Variants of a minibinder against ribosomal protein bL9

The target was large ribosomal subunit protein bL9, from Eubacteriales.

Target sequence: MKVILLMDVKGSGKKDEIISVSDGYARNFLFPKKMAVEATPGAMKEIQKKRAAEDAREAERVAAAEEKARQLKDKVINIAVKCGSQGRLYGSITNAEVADQLKKQHGVEVDKRKVELSEPIRTVGDVKATVRLYTGISTTMTVHVEPLAK

Starting binder sequence: PSRLERRYNRAVERFLRRHPEEREDWERFERVARYRLRRHYAGRGRLSDAQVDELAYRAILKVLERYDDVFADDDFLLDRLMEKIAEEIAA

Predicted starting complex, target first:
């Protein structure tokens, strides 16, 4: 009979997958353990509706991230800091500080772990940053470091 | 499961065994990759849903087999793989 898996079942399939199994396996193992339900026409229609909804939500997340990446591409994050001679910083600018300034200047909130710097920021000047907005969707921005006035 | 599905599942398990830190994010990565690939292949027309799915799985498998150890120590491993998937789409 055809069944819809309610969870991943090793050797049988993944959650929400429709598989063909023996009647005994379904009735004596899968159903009593609530690991599957019979793939009735109503159940199959419901899982197809669930899949379509998940796909639609994913498409929205991807499209929103792609649009945001396009809007931010090659934009600048300005950071003014105290520095010593020859533009050397007294420390380095962290991913967390870049993430904070990204939020302040461009209104985009990202986890600091989603900000990749091409090199440690230890001097004034420009450093490339990759901002990861969603799984596999990112944009390149410039971190412009300048001496703090007053 | 088909021969392609068995090969794909073995490649994914090998990848996740080598990169256990990626296991938490793998399902999302796979979903996004499949969405982008299906969007690309469906846009060409004249392909069934099954043919589109097969092409999407083949593309991910190709990227896993070619680049698994290229980005092994990269903090953004899955993002690097997605960049390679985007290159497959563009080619």
């Amino acid at each position: 009979m055809k069944v819809i898996l309610l969870m991943d079942v090793k050797g049988s399939g993944k959650k929400d997958e429709i598989i063909s199994v023996s009647d005994g396996y379904a009735r004596n193992f899968l159903f009593p353990k609530k690991m599957a339900v019979e793939a009735t026409p109503g159940a199959m229609k419901e899982i197809q509706k669930k899949r379509a909804a998940e796909d639609a939500r994913e498409a929205e997340r991807v499209a929103a991230a792609e649009e945001k990446a396009r809007q931010l591409k090659d934009k600048v994050i300005n950071i003014a800091v105290k520095c010593g001679s020859q533009g050397r910083l007294y420390g380095s600018i962290t991913n967390a500080e870049v993430a904070d300034q990204l939020k302040k200047q461009h209104g985009v909130e990202v986890d600091k772990r989603k900000v990749e710097l091409s090199e440690p920021i230890r001097t004034v000047g420009d450093v490339k940053a990759t901002v990861r907005l969603y799984t596999g969707i990112s944009t390149t921005m410039t971190v412009h470091v300048e001496p703090l006035a007053k | 499961p088909s021969r392609l599905e068995r090969r794909y599942n073995r490649a994914v398990e090998r990848f996740l065994r080598r990169h256990p830190e990626e296991r938490e994010d793998w399902e999302r990565f796979e979903r996004v990759a499949r969405y982008r690939l299906r969007r690309h292949y469906a846009g060409r027309g004249r392909l069934s849903d099954a043919q589109v799915d097969e092409l999407a799985y083949r593309a991910i498998l190709k990227v896993l087999e070619r680049y698994d150890d290229v980005f092994a120590d990269d903090d953004f491993l899955l993002d690097r793989l997605m960049e390679k998937i985007a290159e497959e789409i563009a080619a």

Every structure and outcome here was predicted by computation, and none was checked by experiment.

For the first trial, P1->M with F76->N, predicted binding to the target was lower. The binder's P1 had no lasting contact, while F76, in a loop, had rested against the target's E116 and R132. The variant could not be placed reliably, so the cause stayed open, and the start remained the working design.

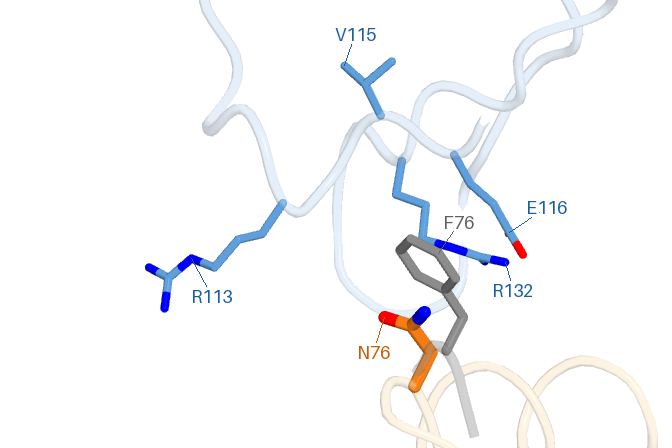
F76->N beside the target's R113, E116 and R132, with the old side chain gray, the new one orange and target residues blue. Each close-up shows one of several predicted models, with close polar atoms joined by dashes; the text counts only contacts that most of the models share.

In trial 2, V32->N with F76->E likely disfavored complex formation, and heavily. V32, on the binder's second helix, had packed against the target's V62 and T135. No dependable pose emerged, but a polar amide may have suited that patch poorly, and glutamate may have repelled the target's E116.

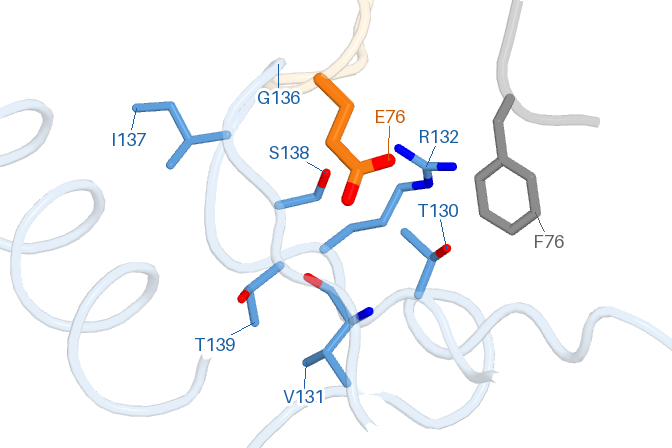
F76->E, overlaid on the earlier pose, near the target's R132, G136 and I137.

Per the model, trial 3's F76->W and R80->Y probably lowered affinity a great deal. R80, on the binder's fourth helix, had formed a salt bridge with the target's E116. Losing that charge while adding two bulky rings was a plausible cause, though the variant's placement was too uncertain to tell.

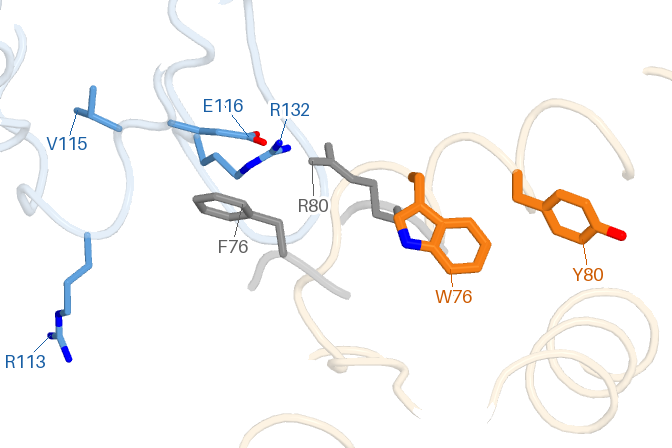
F76->W and R80->Y, overlaid on the earlier pose, by the target's E116 and R132.

Trial 4, F29->H with V32->T, left the binder's predicted hold looser than the working design's. On the second helix, F29 had only grazed the target's T135. Threonine kept valine's branched shape but added a hydroxyl, perhaps unwelcome beside the target's V62. Without a reliable pose, that remained a guess.

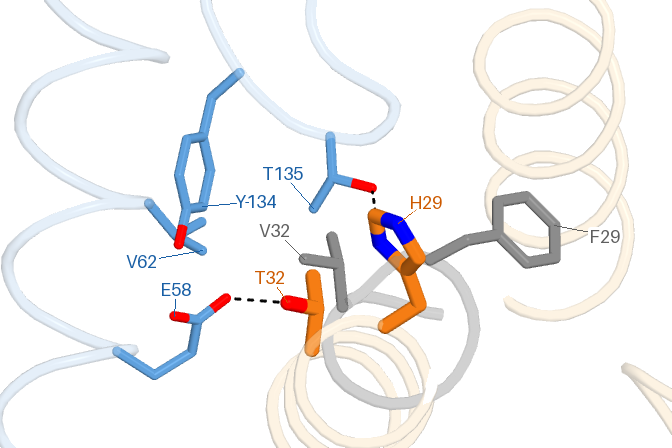
V32->T and F29->H with the target's E58, V62, Y134 and T135.

It seemed from the prediction that trial 5's variant, E30->L, F76->Y and R80->M, bound less strongly than the working design. The binder's E30 had no regular partner, and methionine could not replace R80's salt bridge to the target's E116. The new contacts were unresolved, leaving the cause unclear.

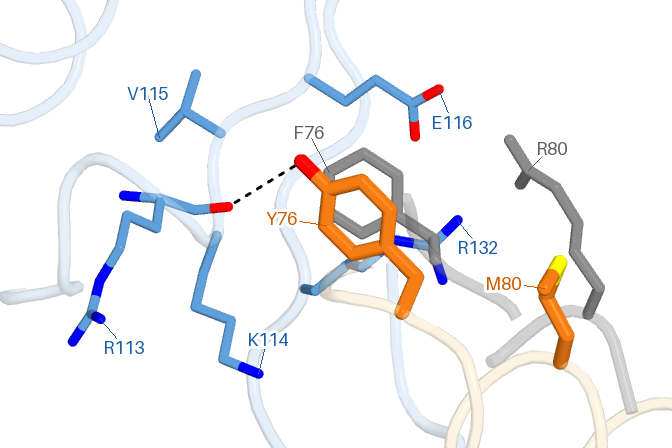
F76->Y and R80->M beside the target's R113, E116 and R132.

Under trial 6's Y35->V and D68->A, interaction with the target was predicted to be strongly favored. On the second helix, tyrosine had lain against the target's A59 and V62, and valine reached E58 as well. The pose shifted: the binder's R31 settled against the target's E54, though close to the like-charged R61, and V32 met E58, while R28 came off T135. A smaller side chain may have let the helices seat better. Position 68, on the third helix, had no steady contact before or after, but its share was not isolated. Both edits entered the working design.

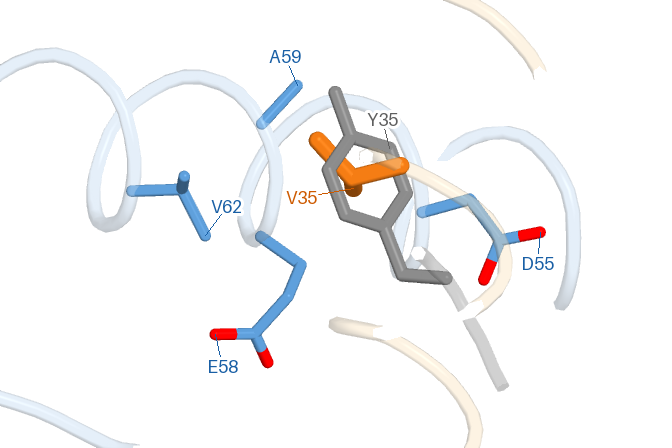
Y35->V among the target's D55, E58, A59 and V62.

For trial 7, F29->Y with R31->E, computed binding was far lower. The new tyrosine packed against the target's T135 and G136. At binder position 31, however, a salt bridge to the target's E58 gave way to a negative charge near both D55 and E58. That repulsion probably outweighed the contacts gained.

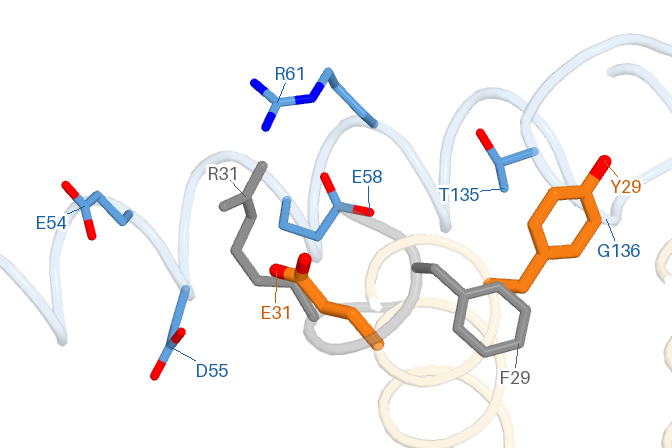
R31->E and F29->Y with the target's D55, E58, T135 and G136.

In trial 8, V12->L, V32->R and F76->T likely disfavored complex formation severely. The binder's V12, on the first helix, had no stable contact, whereas V32 had nestled against the target's E58 and V62. Arginine may have been too long and polar for that space, but no trustworthy pose was available to show it.

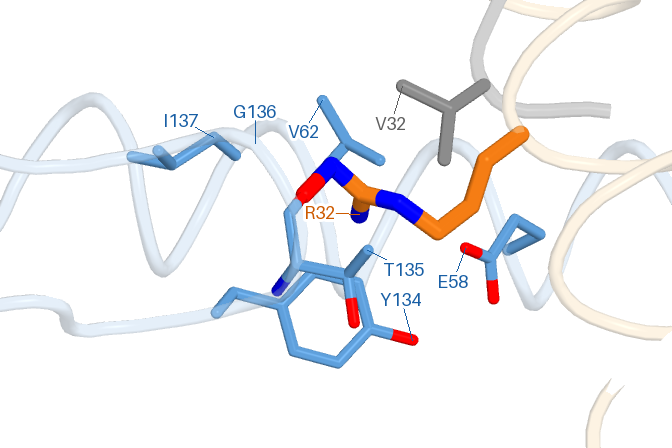
V32->R near the target's E58, V62 and T135.

Per the model, trial 9's R36->I and E83->W probably left affinity about the same. The binder gave up R36's hydrogen bond to the target's G136 backbone and E83's salt bridge to R132, and the tryptophan merely brushed G136. A new salt bridge from the binder's R38 to the target's D55 may have compensated. Neither edit was kept.

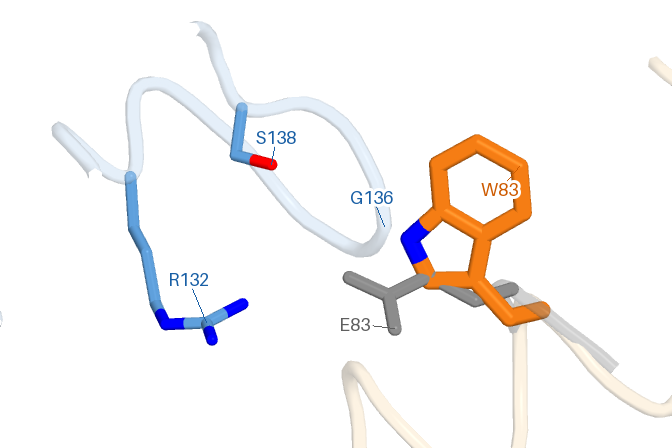
E83->W beside the target's R132, G136 and S138.

Trial 10, Y8->H, V35->A and I85->V, left the modelled hold tighter. Alanine still touched the target's A59 and V62, though no longer E58, and the binder's R39 gained packing against the target's E66. This fitted the idea that position 35 wanted little bulk. Binder positions 8 and 85 made no steady contact, but could have acted through the fold. All three edits were carried forward.

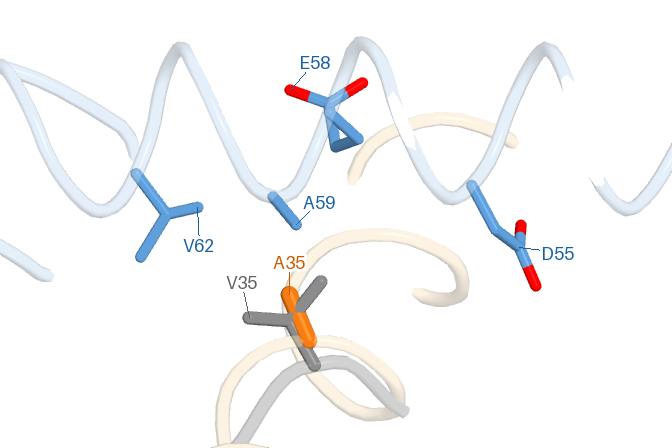
V35->A facing the target's E58, A59 and V62.

It seemed that trial 11's variant, R31->E with F76->Y, bound far less strongly in the model than the working design. Tyrosine hydrogen-bonded to the target's R113 backbone and stayed against E116 and R132. Glutamate, though, sat among the target's acidic E54, D55 and E58. As in trial 7, charge repulsion was the likeliest explanation.

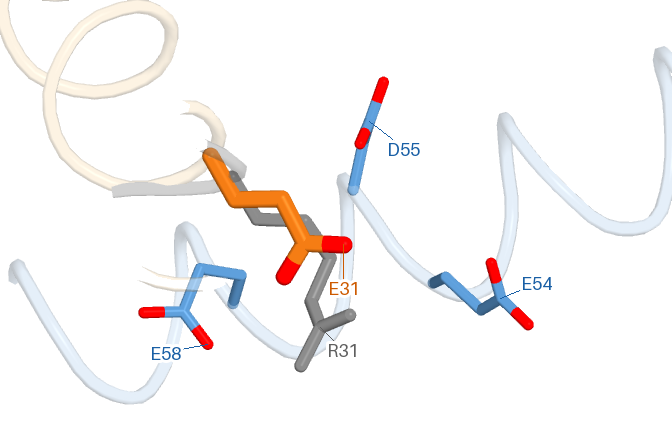
R31->E beside the target's E54, D55 and E58.

Under trial 12's F76->I and D79->Q, the interaction was predicted to be disfavored. Isoleucine traded contact with the target's E116 for K114. On the fourth helix, glutamine kept the hydrogen bond to the target's G136 backbone but moved from R132 to T135. Removing a negative charge beside that arginine may have contributed.

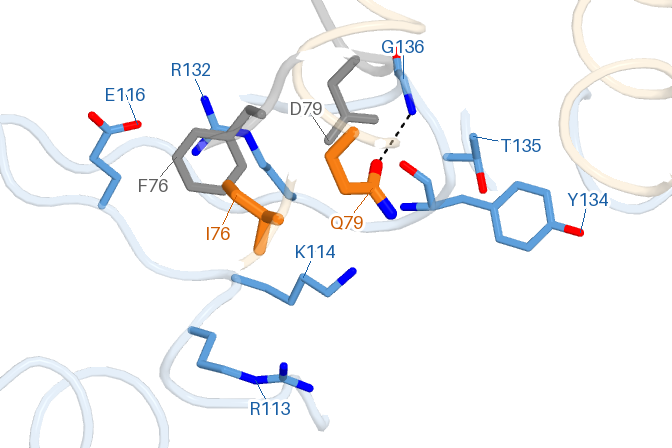
D79->Q and F76->I with the target's K114, R132, T135 and G136.

For trial 13, R34->F with R39->H, expected binding was much lower. These second-helix arginines had formed salt bridges with the target's D55 and E66, respectively. The variant found no convincing pose, but neither phenylalanine nor a mostly neutral histidine would be expected to replace that attraction.

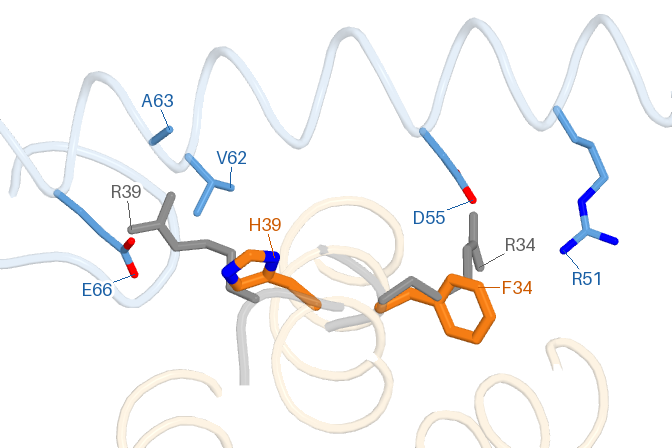
R39->H and R34->F, overlaid on the earlier pose, with the target's R51, D55 and E66.

In trial 14, R34->M, D79->Y and E83->Q likely disfavored complex formation by a wide margin. The edits removed the charges that had paired with the target's D55 and R132, and put a large ring where aspartate had bonded to the G136 backbone. With the placement uncertain, no single change could be blamed.

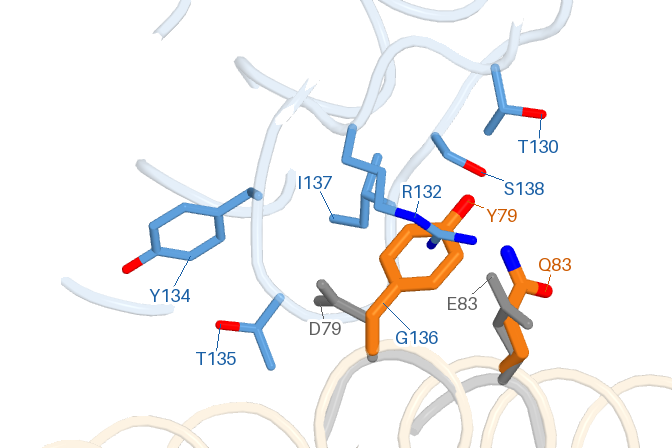
D79->Y and E83->Q, overlaid on the earlier pose, near the target's R132, T135 and G136.

Per the model, trial 15's E27->P, R31->K and R36->L probably lowered affinity. Lysine formed its salt bridge with the target's E54 instead of E58. Leucine lost the hydrogen bond to the target's G136 and only skimmed V62 and E66. The binder's E27 had hardly met the target, but proline, lacking a backbone amide hydrogen, may have unsettled the second helix.

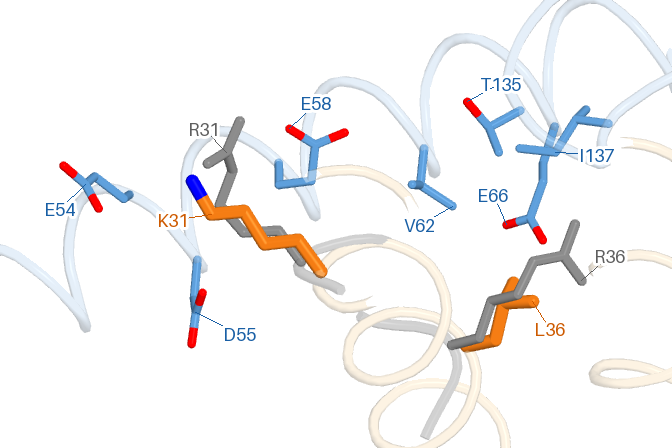
R31->K and R36->L with the target's E54, E58, V62 and E66.

Trial 16, R36->F with F76->N, left the predicted hold tighter. Phenylalanine exchanged arginine's hydrogen bond to the target's G136 for hydrophobic packing against V62 and I137. Asparagine hydrogen-bonded to the target's K114, E116 and R113 backbone while staying against R132. The binder's D79 gained a salt bridge to the target's K114, as R80 lost its own to E116. F76->N had also been part of the setback in trial 1, so its value may have depended on the shifted pose or its companion edit. Both edits joined the working design.

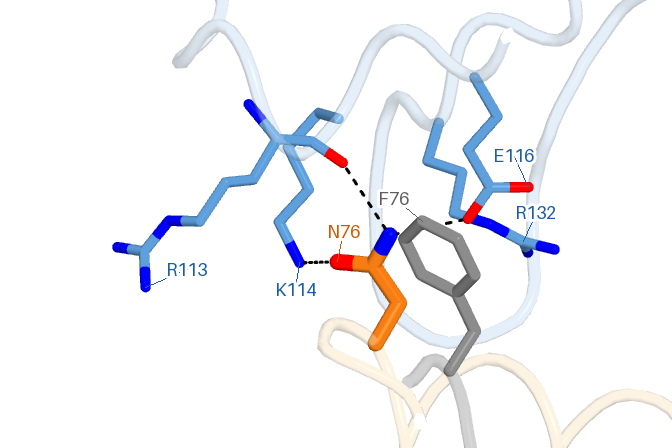
F76->N among the target's R113, K114, E116 and R132.

It seemed from the prediction that trial 17's variant, E27->F with R28->E, bound much less strongly. Phenylalanine found the target's K14, and glutamate hydrogen-bonded to T135, which arginine had only grazed. But the glutamate also lay near the target's E58, and the binder's D79 lost its bond to the target's G136. Those costs apparently dominated.

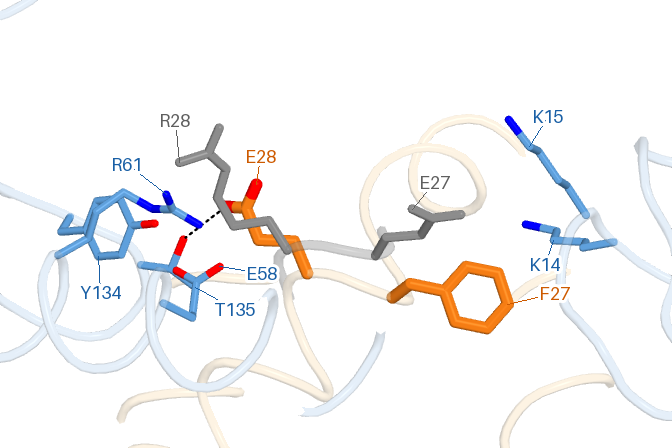
R28->E and E27->F with the target's K14, E58 and T135.

Under trial 18's R23->N and R39->N, the modelled interaction was disfavored. Binder position 23 had no lasting contact in either form. At 39, the short, neutral asparagine lost the salt bridge to the target's E66 and scarcely reached A59, V62 and A63, which probably explained the decline.

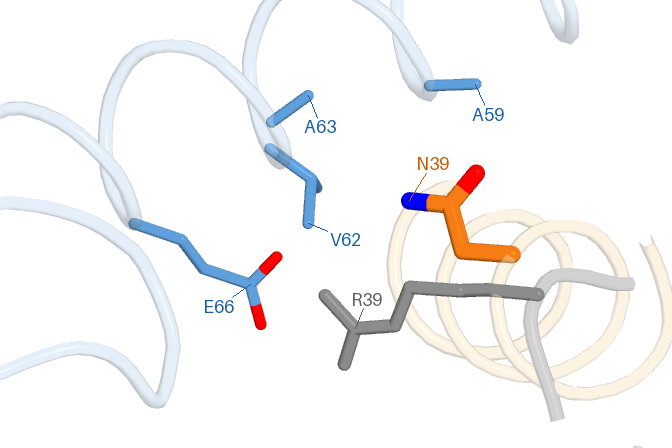
R39->N near the target's A59, V62, A63 and E66.

The best design overall came from trial 16 and was predicted to bind far better than the start, with a confidently modelled interface. It carried Y8->H, Y35->A by way of valine, R36->F, D68->A, F76->N and I85->V.

Final sequence: PSRLERRHNRAVERFLRRHPEEREDWERFERVARAFLRRHYAGRGRLSDAQVDELAYRAILKVLERYADVFADDDNLLDRLMEKVAEEIAA

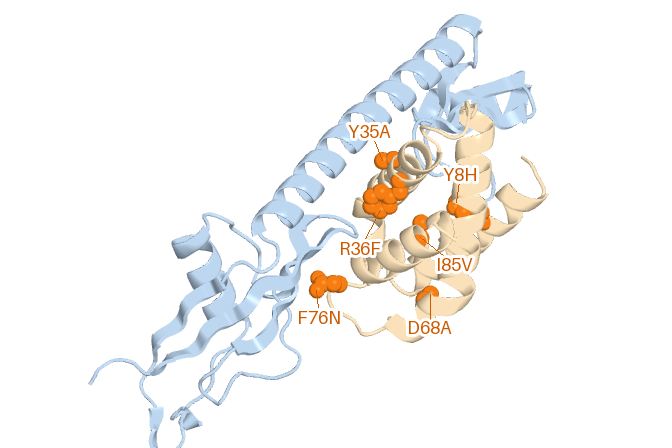
The final complex, with the target pale blue, the binder pale orange and side chains that differ from the start as orange spheres.

So what did this target want? Along the binder's second helix, the predictions favored arginines at 31, 34 and 39, paired with the target's E58, D55 and E66. Between them they favored a nonpolar patch over the target's A59, V62 and I137: valine at 32, a small side chain at 35 and phenylalanine at 36. In the binder's loop and fourth helix, they favored a hydrogen-bonding asparagine at 76, at least alongside F36, acids at 79 and 83 facing the target's K114 and R132, and they retained M82 against the target's T135 and G136.

Since the edits always came in groups, each preference was an inference. With that caution, the predictions argued against acids at binder positions 28 and 31, polar or long side chains at 32, proline in the second helix, and giving up the charge at 39 or 79.